The target was a transcriptional regulator of the Spx/MgsR family from Gammaproteobacteria.

Target sequence: MTITLYGINNCDTVKKAMKWLDNAGIEYTFHDYKKAGLSESLFDEFASNIALDVLINKRSTTYRNLSDDVKAQFSLSTITPEVLAQPTLLKRPIMHMNGNYKVGFKAADYQEYFDNA

Starting nanobody, numbered sequentially along its chain: QVKLEESGGGLVQAGGSLRLSCAASGSTLSSYIIGWFRQAPGKEREFVADIDWSSGSTYYADSVKGRFTIYRDNYKNTVYLQMNSLKPEDTAVYYCNAYDEDSQEEYWGQGTQVTVSS

Modelled complex:
């Protein structure tokens, strides 16, 4: 089983996800997309597997400060340049496991997934 | 981490006013957006208004613009929703919500009932 956790190392929720996986004895790779950068190919992979409304954090101040044109024409083509410039527009963490993606962290959701694996 | 305690709900006649309060405790609020959602019977929970704690920037649903005002008291760690010109369609359970931009975690209060009679 190959598990990759994507996020930003200093984010409390990302740290909670890593600690949960560590305590459960689950091996994973962590990819810090702020430190290593967020490539267009990585974002395209996320967008191909995760609905854009789930993937993009519209609640964030970063999103609300985007131009009215970008927000009114919300689509992959309009949001991609903004996400690459400001990766904090992505919800985090993102966990890839066995071709599936999980956005965000709740211990109960992780427990349920791995109990059924 | 943050705990939210709502108050100020009740019964009011159409055209009247109420002020809701949401006291936040257990965390520093500087990275939080705090505000209100509401849920009427048989409907989905909907956004009402929120405020960015650090900047004071506010955001309102179209249905409440001009009638509702959200503001904060930094010393009391409390967010207020002043609701004026209330209509029967404003009847709902109002939930305080805190969203931490840094962790992207979301926290909910228990809700307070607002009933607007005609």
């Amino acid at each position: 089983m190959t598990i990759t956790l994507y996020g930003i190392n200093n984010c409390d929720t990302v740290k909670k996800a890593m600690k949960w996986l560590d305590n459960a004895g689950i091996e994973y790779t962590f990819h810090d997309y702020k430190k290593a950068g967020l490539s267009e190919s990585l974002f395209d992979e996320f967008a191909s597997n995760i609905a854009l409304d789930v993937l993009i954090n519209k609640r964030s101040t970063t999103y609300r400060n985007l131009s009215d044109d970008v927000k009114a024409q919300f689509s992959l083509s309009t949001i991609t340049p903004e996400v690459l410039a400001q990766p904090t527009l992505l919800k985090r963490p993102i966990m890839h496991m066995n071709g599936n993606y999980k956005v965000g962290f709740k211990a109960a959701d992780y427990q349920e997934y791995f109990d059924n694996a | 981490q943050v705990k939210l305690e709502e108050s100020g709900g009740g019964l009011v006649q159409a055209g009247g006013s109420l002020r809701l309060s949401c006291a936040a405790s257990g965390s520093t609020l500087s990275s939080y957006i705090i505000g209100w959602f509401r849920q009427a019977p048989g409907k989905e929970r909907e956004f009402v208004a929120d405020i960015d704690w650090s900047s004071g920037s506010t955001y309102y649903a179209d249905s409440v613009k001009g009638r509702f005002t959200i503001y904060r008291d930094n010393y009391k760690n409390t967010v207020y929703l002043q609701m004026n010109s209330l209509k029967p369609e404003d009847t709902a359970v109002y939930y305080c919500n805190a969203y931490d931009e840094d962790s992207q975690e979301e926290y909910w209060g228990q809700g307070t009932q607002v009933t607007v009679s005609s």

All structures and outcomes described here were computed from models of the binding interface, and none was measured.

The first trial made the edits Tyr99→Trp/Ser103→Met/Glu105→Asn in the binder's CDR3. Tyr99 had contacted target Asn57 and Arg59, Ser103 target Asp12 and Thr13, and Glu105 target Thr13 and Lys16, the last through a salt bridge. So edited, the binder was predicted to bind less readily. It could not be placed reliably on the target, and the added bulk could not be separated from the lost charge as a cause.

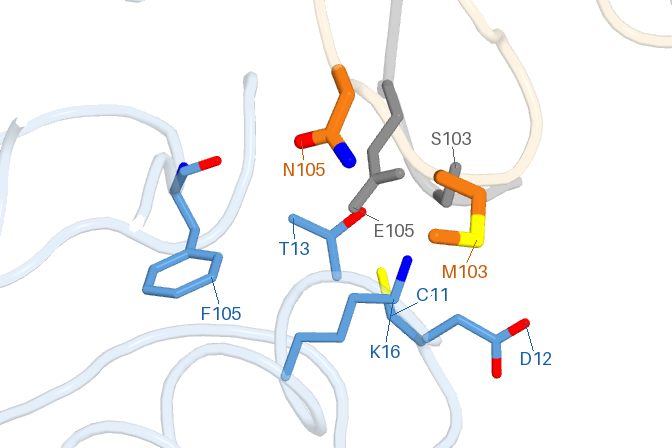
Glu105→Asn and Ser103→Met near target Asp12, Thr13 and Lys16, with old side chains gray, new ones orange and target residues blue. In every panel, a dashed line is a polar contact in that particular model; some don't hold up in repeat predictions, and the text doesn't count them.

Ser103→Asn was tried alone, where the serine rested against target Asp12 and hydrogen-bonded through its backbone to target Thr13. The variant's computed affinity was far higher, and it became the best design so far. Asparagine kept these contacts and added a hydrogen bond to the Asp12 backbone, which its longer, amide-tipped side chain was probably better placed to reach.

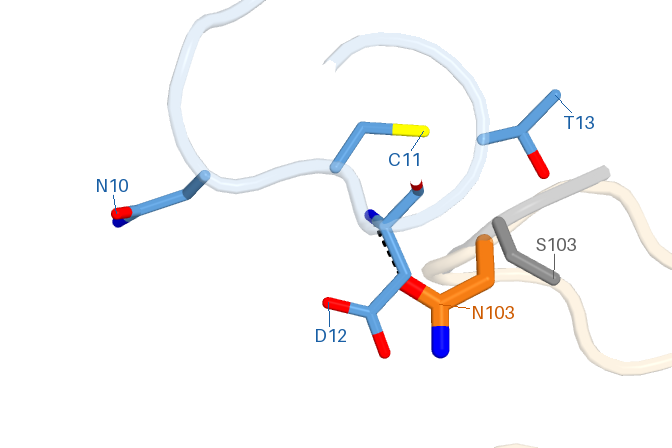
Ser103→Asn beside target Asp12 and Thr13.

Asp52→Tyr/Asn97→Tyr/Asn103→Tyr came next. Asp52, in CDR2, now only grazed target Thr61, while in CDR3 Asn97 hydrogen-bonded to target Arg59 and Asn103 held target Asp12 and Thr13. Adopting these edits would, by prediction, have brought a large loss of binding. No dependable pose emerged, perhaps because aromatic rings crowded sites that had held small polar groups.

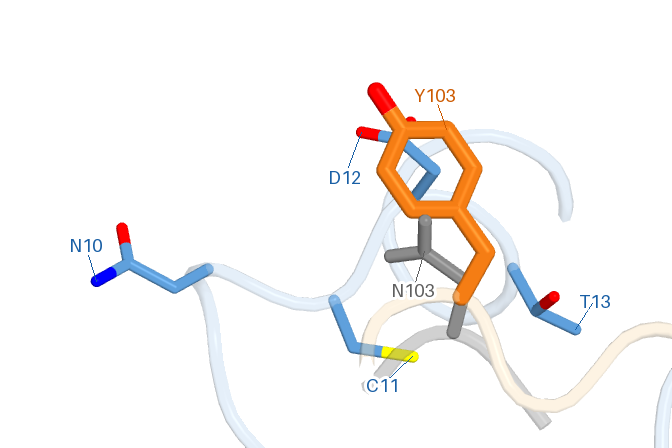
Asn103→Tyr, laid onto the earlier pose, near target Asp12 and Thr13.

Asn97→Asp/Tyr99→Leu/Gln104→Arg altered the binder's contacts with target Asn57 and Arg59, together with a CDR3 glutamine that lay against target Lys91 and Arg92 and hydrogen-bonded to the backbone of target Leu90 and Arg92. The computed verdict was a large loss. The binding geometry was unresolved. Leucine lacks tyrosine's hydroxyl, and arginine would bring positive charge to an already basic patch, so either may have contributed.

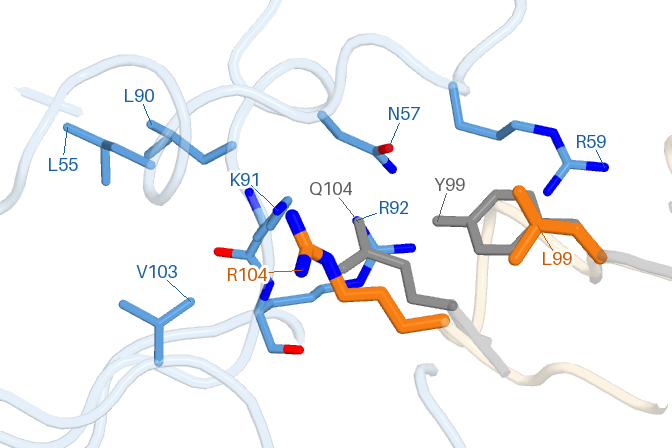
Gln104→Arg and Tyr99→Leu, laid onto the earlier pose, near target Asn57, Arg59, Lys91 and Arg92.

Tyr59→Leu replaced a CDR2 ring that leaned on target Arg64. With this edit, the modelled binder engaged the target less readily. Leucine still touched Arg64, and binder Ile33 and Ser57 gained contacts with it, but binder Asp50 lost its salt bridge to target Arg59. Tyrosine's flat ring may suit the arginine better than a branched aliphatic group does.

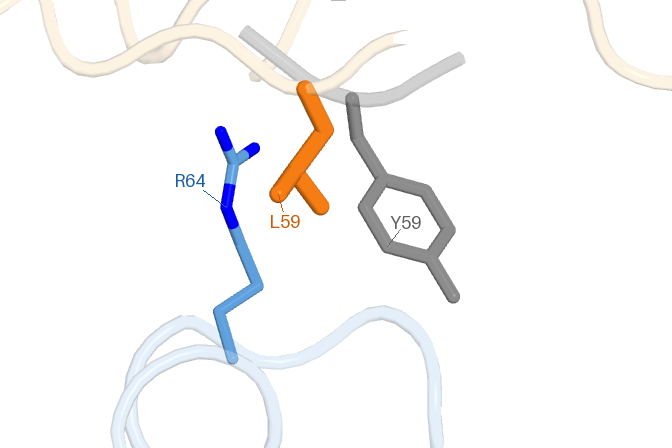
Tyr59→Leu beside target Arg64.

Tyr59→Trp/Gln104→Glu/Glu105→Gln revisited the binder's contacts with target Arg64, with Leu90 to Arg92, and with Thr13 and Lys16, respectively. Predicted affinity was lower than that of the best design so far. Trp59 stayed against Arg64. Glu104 gained a salt bridge to Arg92 and a hydrogen bond to target Asn57 but lost the bond to the Leu90 backbone, while Gln105 kept Thr13 and gave up the Lys16 salt bridge. Moving the negative charge along the loop may have been a poor trade, although the tryptophan could also have been responsible.

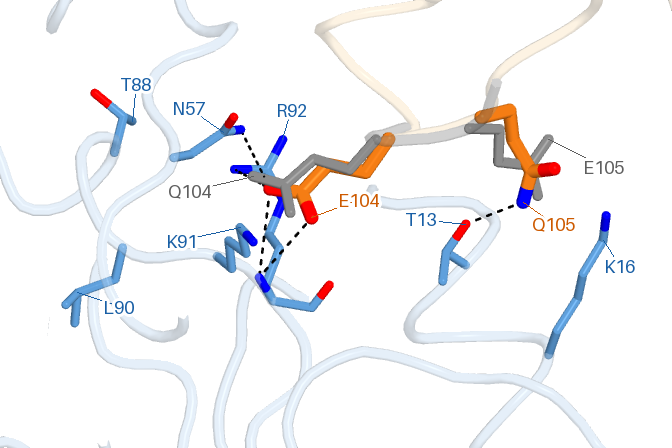
Gln104→Glu and Glu105→Gln near target Thr13, Lys16, Asn57 and Arg92.

Asn103→Leu exchanged the amide bonded to the backbone of target Asp12 for a hydrocarbon of similar size. The expected result was a severe loss of binding. The model found no trustworthy placement for the variant. Since leucine's side chain cannot hydrogen-bond, the position seemed to need polarity as well as fit.

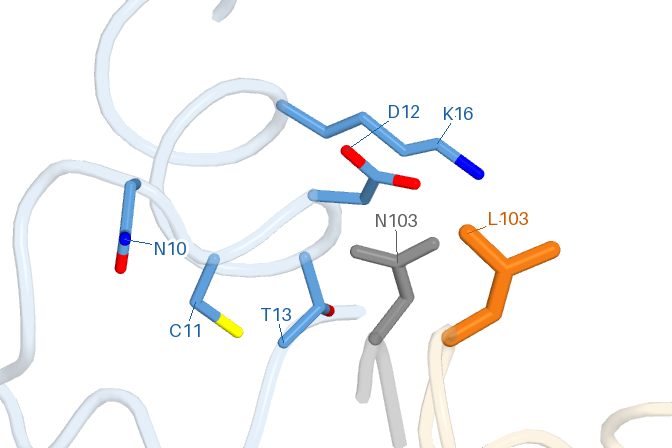
Asn103→Leu near target Asp12, Thr13 and Lys16.

Asp50→Asn neutralized a CDR2 residue that formed salt bridges with target Arg59 and Arg64. The prediction came out heavily against the edit, and no reliable complex was obtained. Asparagine has nearly the shape of aspartate, which pointed to the negative charge as the feature these arginines required.

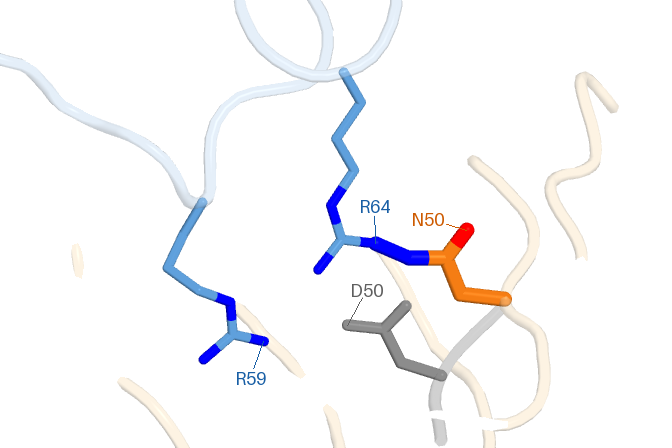
Asp50→Asn near target Arg59 and Arg64.

Asp50→Gly/Asp52→Phe/Tyr99→Arg changed that same aspartate, the binder's slight contact with target Thr61, and the tyrosine at target Asn57 and Arg59. This variant was predicted to bind far less readily, and its position on the target was uncertain. Losing the charge at binder position 50 might have sufficed, and an arginine facing Arg59 could have added repulsion.

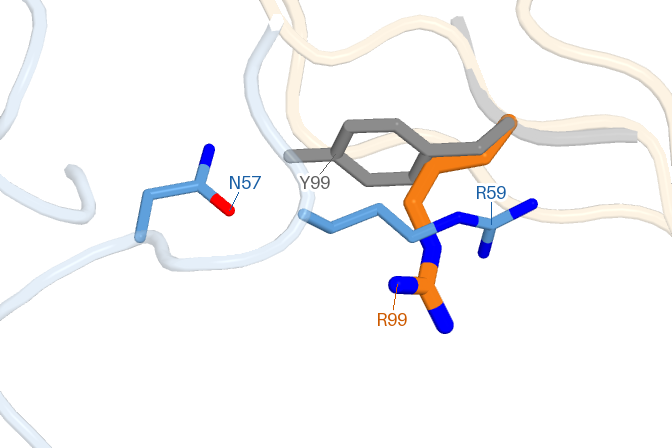
Tyr99→Arg, laid onto the earlier pose, near target Asn57 and Arg59.

Glu101→Asp shortened a CDR3 side chain that lay against target Ser60 and Thr61 and hydrogen-bonded to the side chain and backbone of Thr61. Computed affinity was higher, and the variant became the best design so far. Aspartate preserved those contacts. Elsewhere, binder Ile33 met target Arg64 and binder Ser57 and Tyr59 formed hydrogen bonds with it, though binder Asp50 lost its bridge to target Arg59. The shorter side chain may have let the binder settle closer to Arg64.

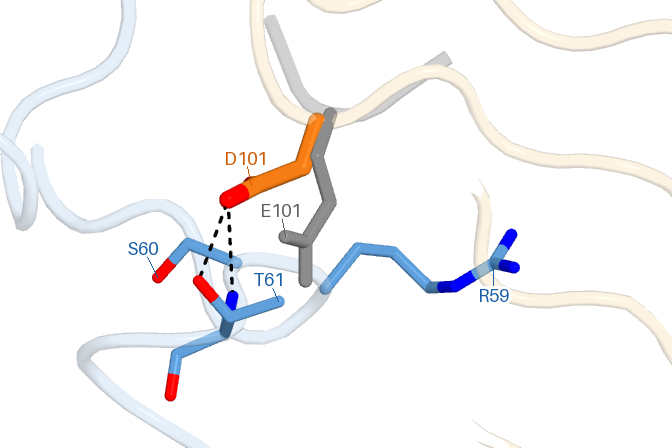
Glu101→Asp beside target Arg59, Ser60 and Thr61.

Asn103→Ser restored the starting residue in place of the amide bonded to the target's Asp12 backbone. In the model, this reversal cost a great deal of binding. Serine kept the other contacts with target Asp12 and Thr13 but lacked that bond. Binder Asp50 regained target Arg59, while the newly acquired contacts with target Arg64 disappeared. The result supported the inference that asparagine's reach mattered.

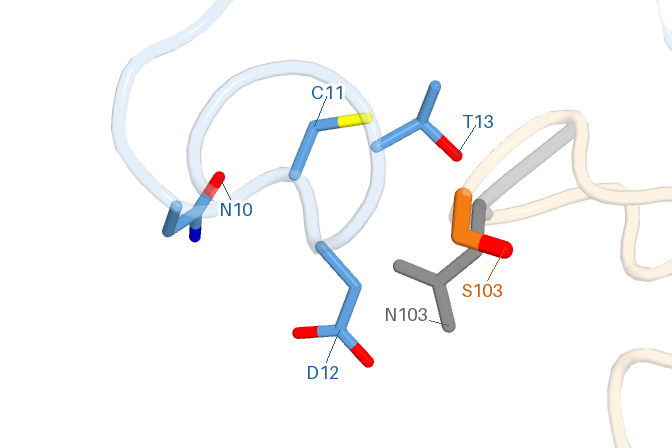
Asn103→Ser beside target Asp12 and Thr13.

Asp101→His/Asp102→Gln/Glu106→Asp involved CDR3 residues that held, respectively, target Ser60 and Thr61, target Arg92 through a backbone hydrogen bond, and target Arg59 through a salt bridge. The computed verdict was a steep loss. Gln102 and Asp106 kept their predecessors' interactions, but His101 only brushed Thr61 and Arg92. Binder Phe37 and Asp50 gained contacts with Arg59, while several with target Arg64 were lost. The missing hydrogen bonds to Thr61 were a plausible cause, though the histidine was not tested alone.

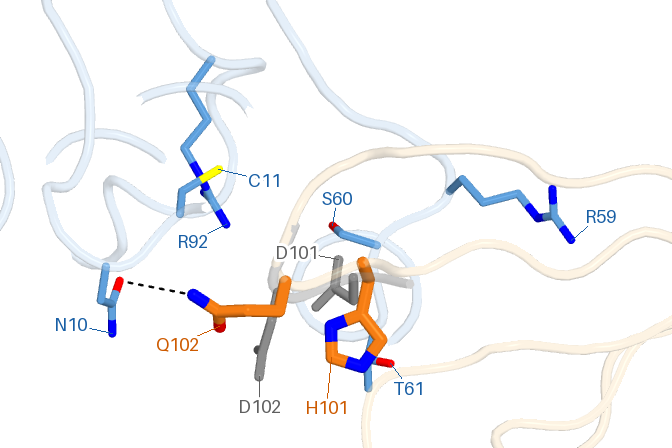
Asp101→His and Asp102→Gln near target Ser60, Thr61 and Arg92.

Gln104→Thr shortened the residue that lay along target Lys91 and Arg92 and bonded to the backbone of target Leu90 and Arg92. The edited binder was expected to bind much less readily, and no credible pose was found. Threonine, although polar, was probably too short to reach those backbone groups.

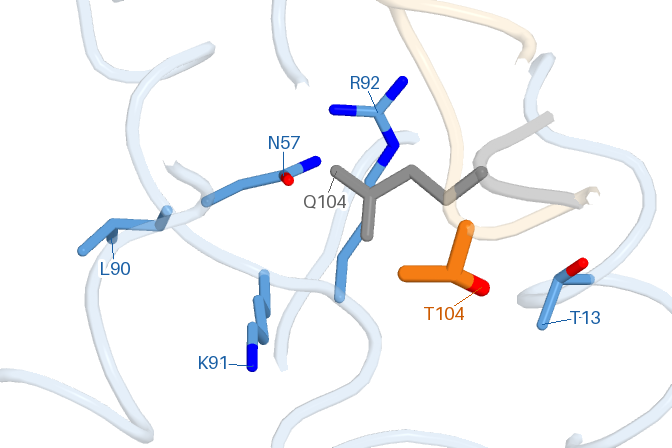
Gln104→Thr, laid onto the earlier pose, near target Leu90, Lys91 and Arg92.

Asp50→Tyr put a ring in place of the carboxylate then paired with target Arg64. Modelled affinity was far below that of the best design so far. Tyrosine lay against Arg64 without a salt bridge, binder Ser57 and Tyr59 lost their hydrogen bonds to that residue, and Tyr59 also lost one to target Lys71. Surface contact apparently could not substitute for charge.

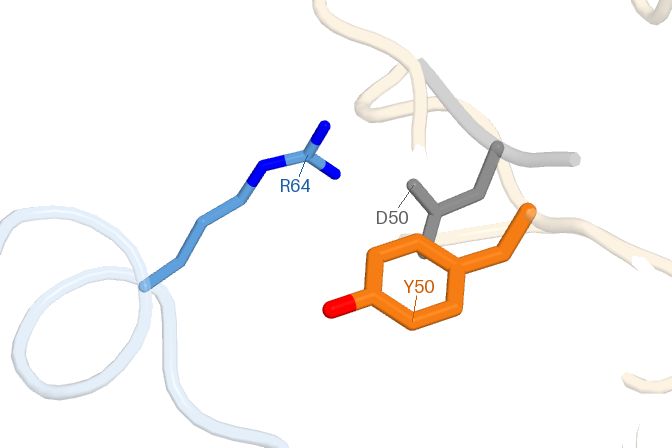
Asp50→Tyr beside target Arg64.

Ser31→Thr/Ile33→Trp/Asp102→Trp spanned CDR1 and CDR3. Ser31 had no consistent target contact, Ile33 touched target Thr61 and Arg64, and Asp102 bonded to target Arg92 through its own backbone. Taking on these edits was predicted to improve binding, and the variant became the best design so far. Thr31 still made no steady contact, whereas Trp33 hydrogen-bonded to Thr61 and lay against Arg64. Trp102 kept the backbone bond, covered target Ile8 and Asn10, and bonded to the Asn10 backbone. Binder Asp50 recovered target Arg59, while binder Ser57 lost its bond to Arg64. The indoles, each offering a broad surface and a hydrogen-bond donor, were the likely contributors, but neither was tested separately.

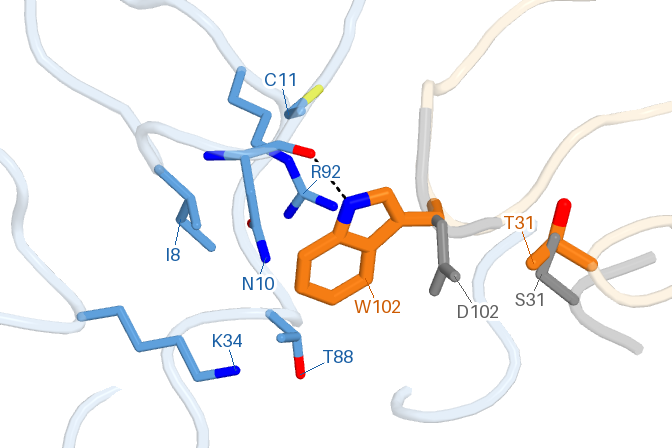
Asp102→Trp and Ser31→Thr, shown with target Ile8, Asn10 and Arg92.

Asn103→Gly removed the side chain that engaged target Asp12. The prediction was a large loss. Glycine bonded to target Thr13 through its backbone but left Asp12 unengaged, binder Asp100 came close to the like charge of Asp12, and binder Tyr59 lost its bond to the backbone of target Arg64. The missing amide, perhaps compounded by repulsion and a looser loop, probably explained the decline.

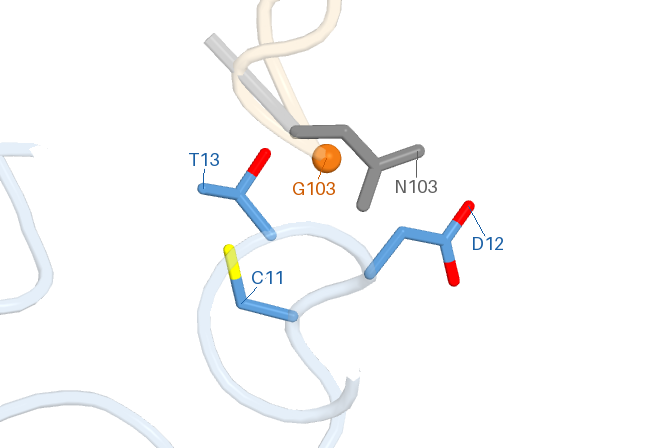
Asn103→Gly near target Asp12 and Thr13.

Trp33→Tyr/Tyr99→Arg/Gln104→Phe altered the binder's contacts with target Thr61 and Arg64, with Asn57 and Arg59, and with Leu90 to Arg92, respectively. The variant was predicted to bind far less readily and could not be positioned with confidence. Phenylalanine cannot make glutamine's side-chain hydrogen bonds and arginine would again face Arg59, but no single edit could be blamed.

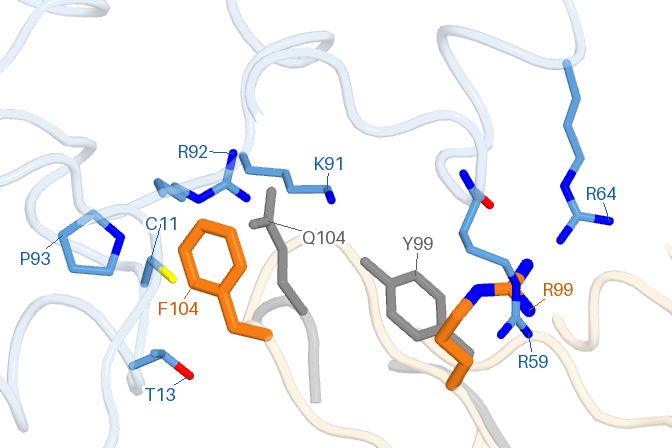
Gln104→Phe and Tyr99→Arg, laid onto the earlier pose, near target Arg59, Lys91 and Arg92.

The best design overall carried Ser31→Thr/Ile33→Trp/Glu101→Asp/Asp102→Trp/Ser103→Asn. It had a confidently modelled interface and was predicted to bind far better than the starting nanobody.

Final sequence: QVKLEESGGGLVQAGGSLRLSCAASGSTLSTYWIGWFRQAPGKEREFVADIDWSSGSTYYADSVKGRFTIYRDNYKNTVYLQMNSLKPEDTAVYYCNAYDDWNQEEYWGQGTQVTVSS

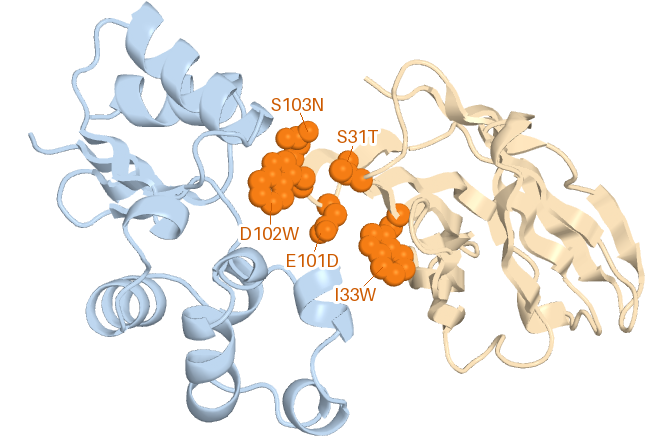
The final complex, with the target pale blue, the binder pale orange and the side chains that differ from the start as orange spheres.

Taken together, the predictions favored a binder that met this target's basic residues with acids and its exposed backbone with polar groups of the right length. Single edits gave the clearest evidence, supporting binder Asp50 against target Arg59 and Arg64, Asn103 at the target's Asp12 backbone, Gln104 along target Leu90 to Arg92, and the shorter acid Asp101 at target Thr61. They also preferred tyrosine to leucine at binder position 59, beside Arg64. Tryptophans at binder positions 33 and 102, reaching target Thr61 and Arg64 and target Ile8 and Asn10, were favored as part of a combined change. Binder Asn97, Tyr99 and Glu106 around target Arg59, and Glu105 at target Lys16, were retained, though never varied alone.

The predictions disfavored removing the charge at binder position 50, shortening the amide-bearing residues at 103 and 104, or making 103 hydrophobic. Less directly, they argued against placing arginine opposite the target's own arginines. Added bulk appeared most useful where it reached further target surface while preserving the existing hydrogen bonds and salt bridges.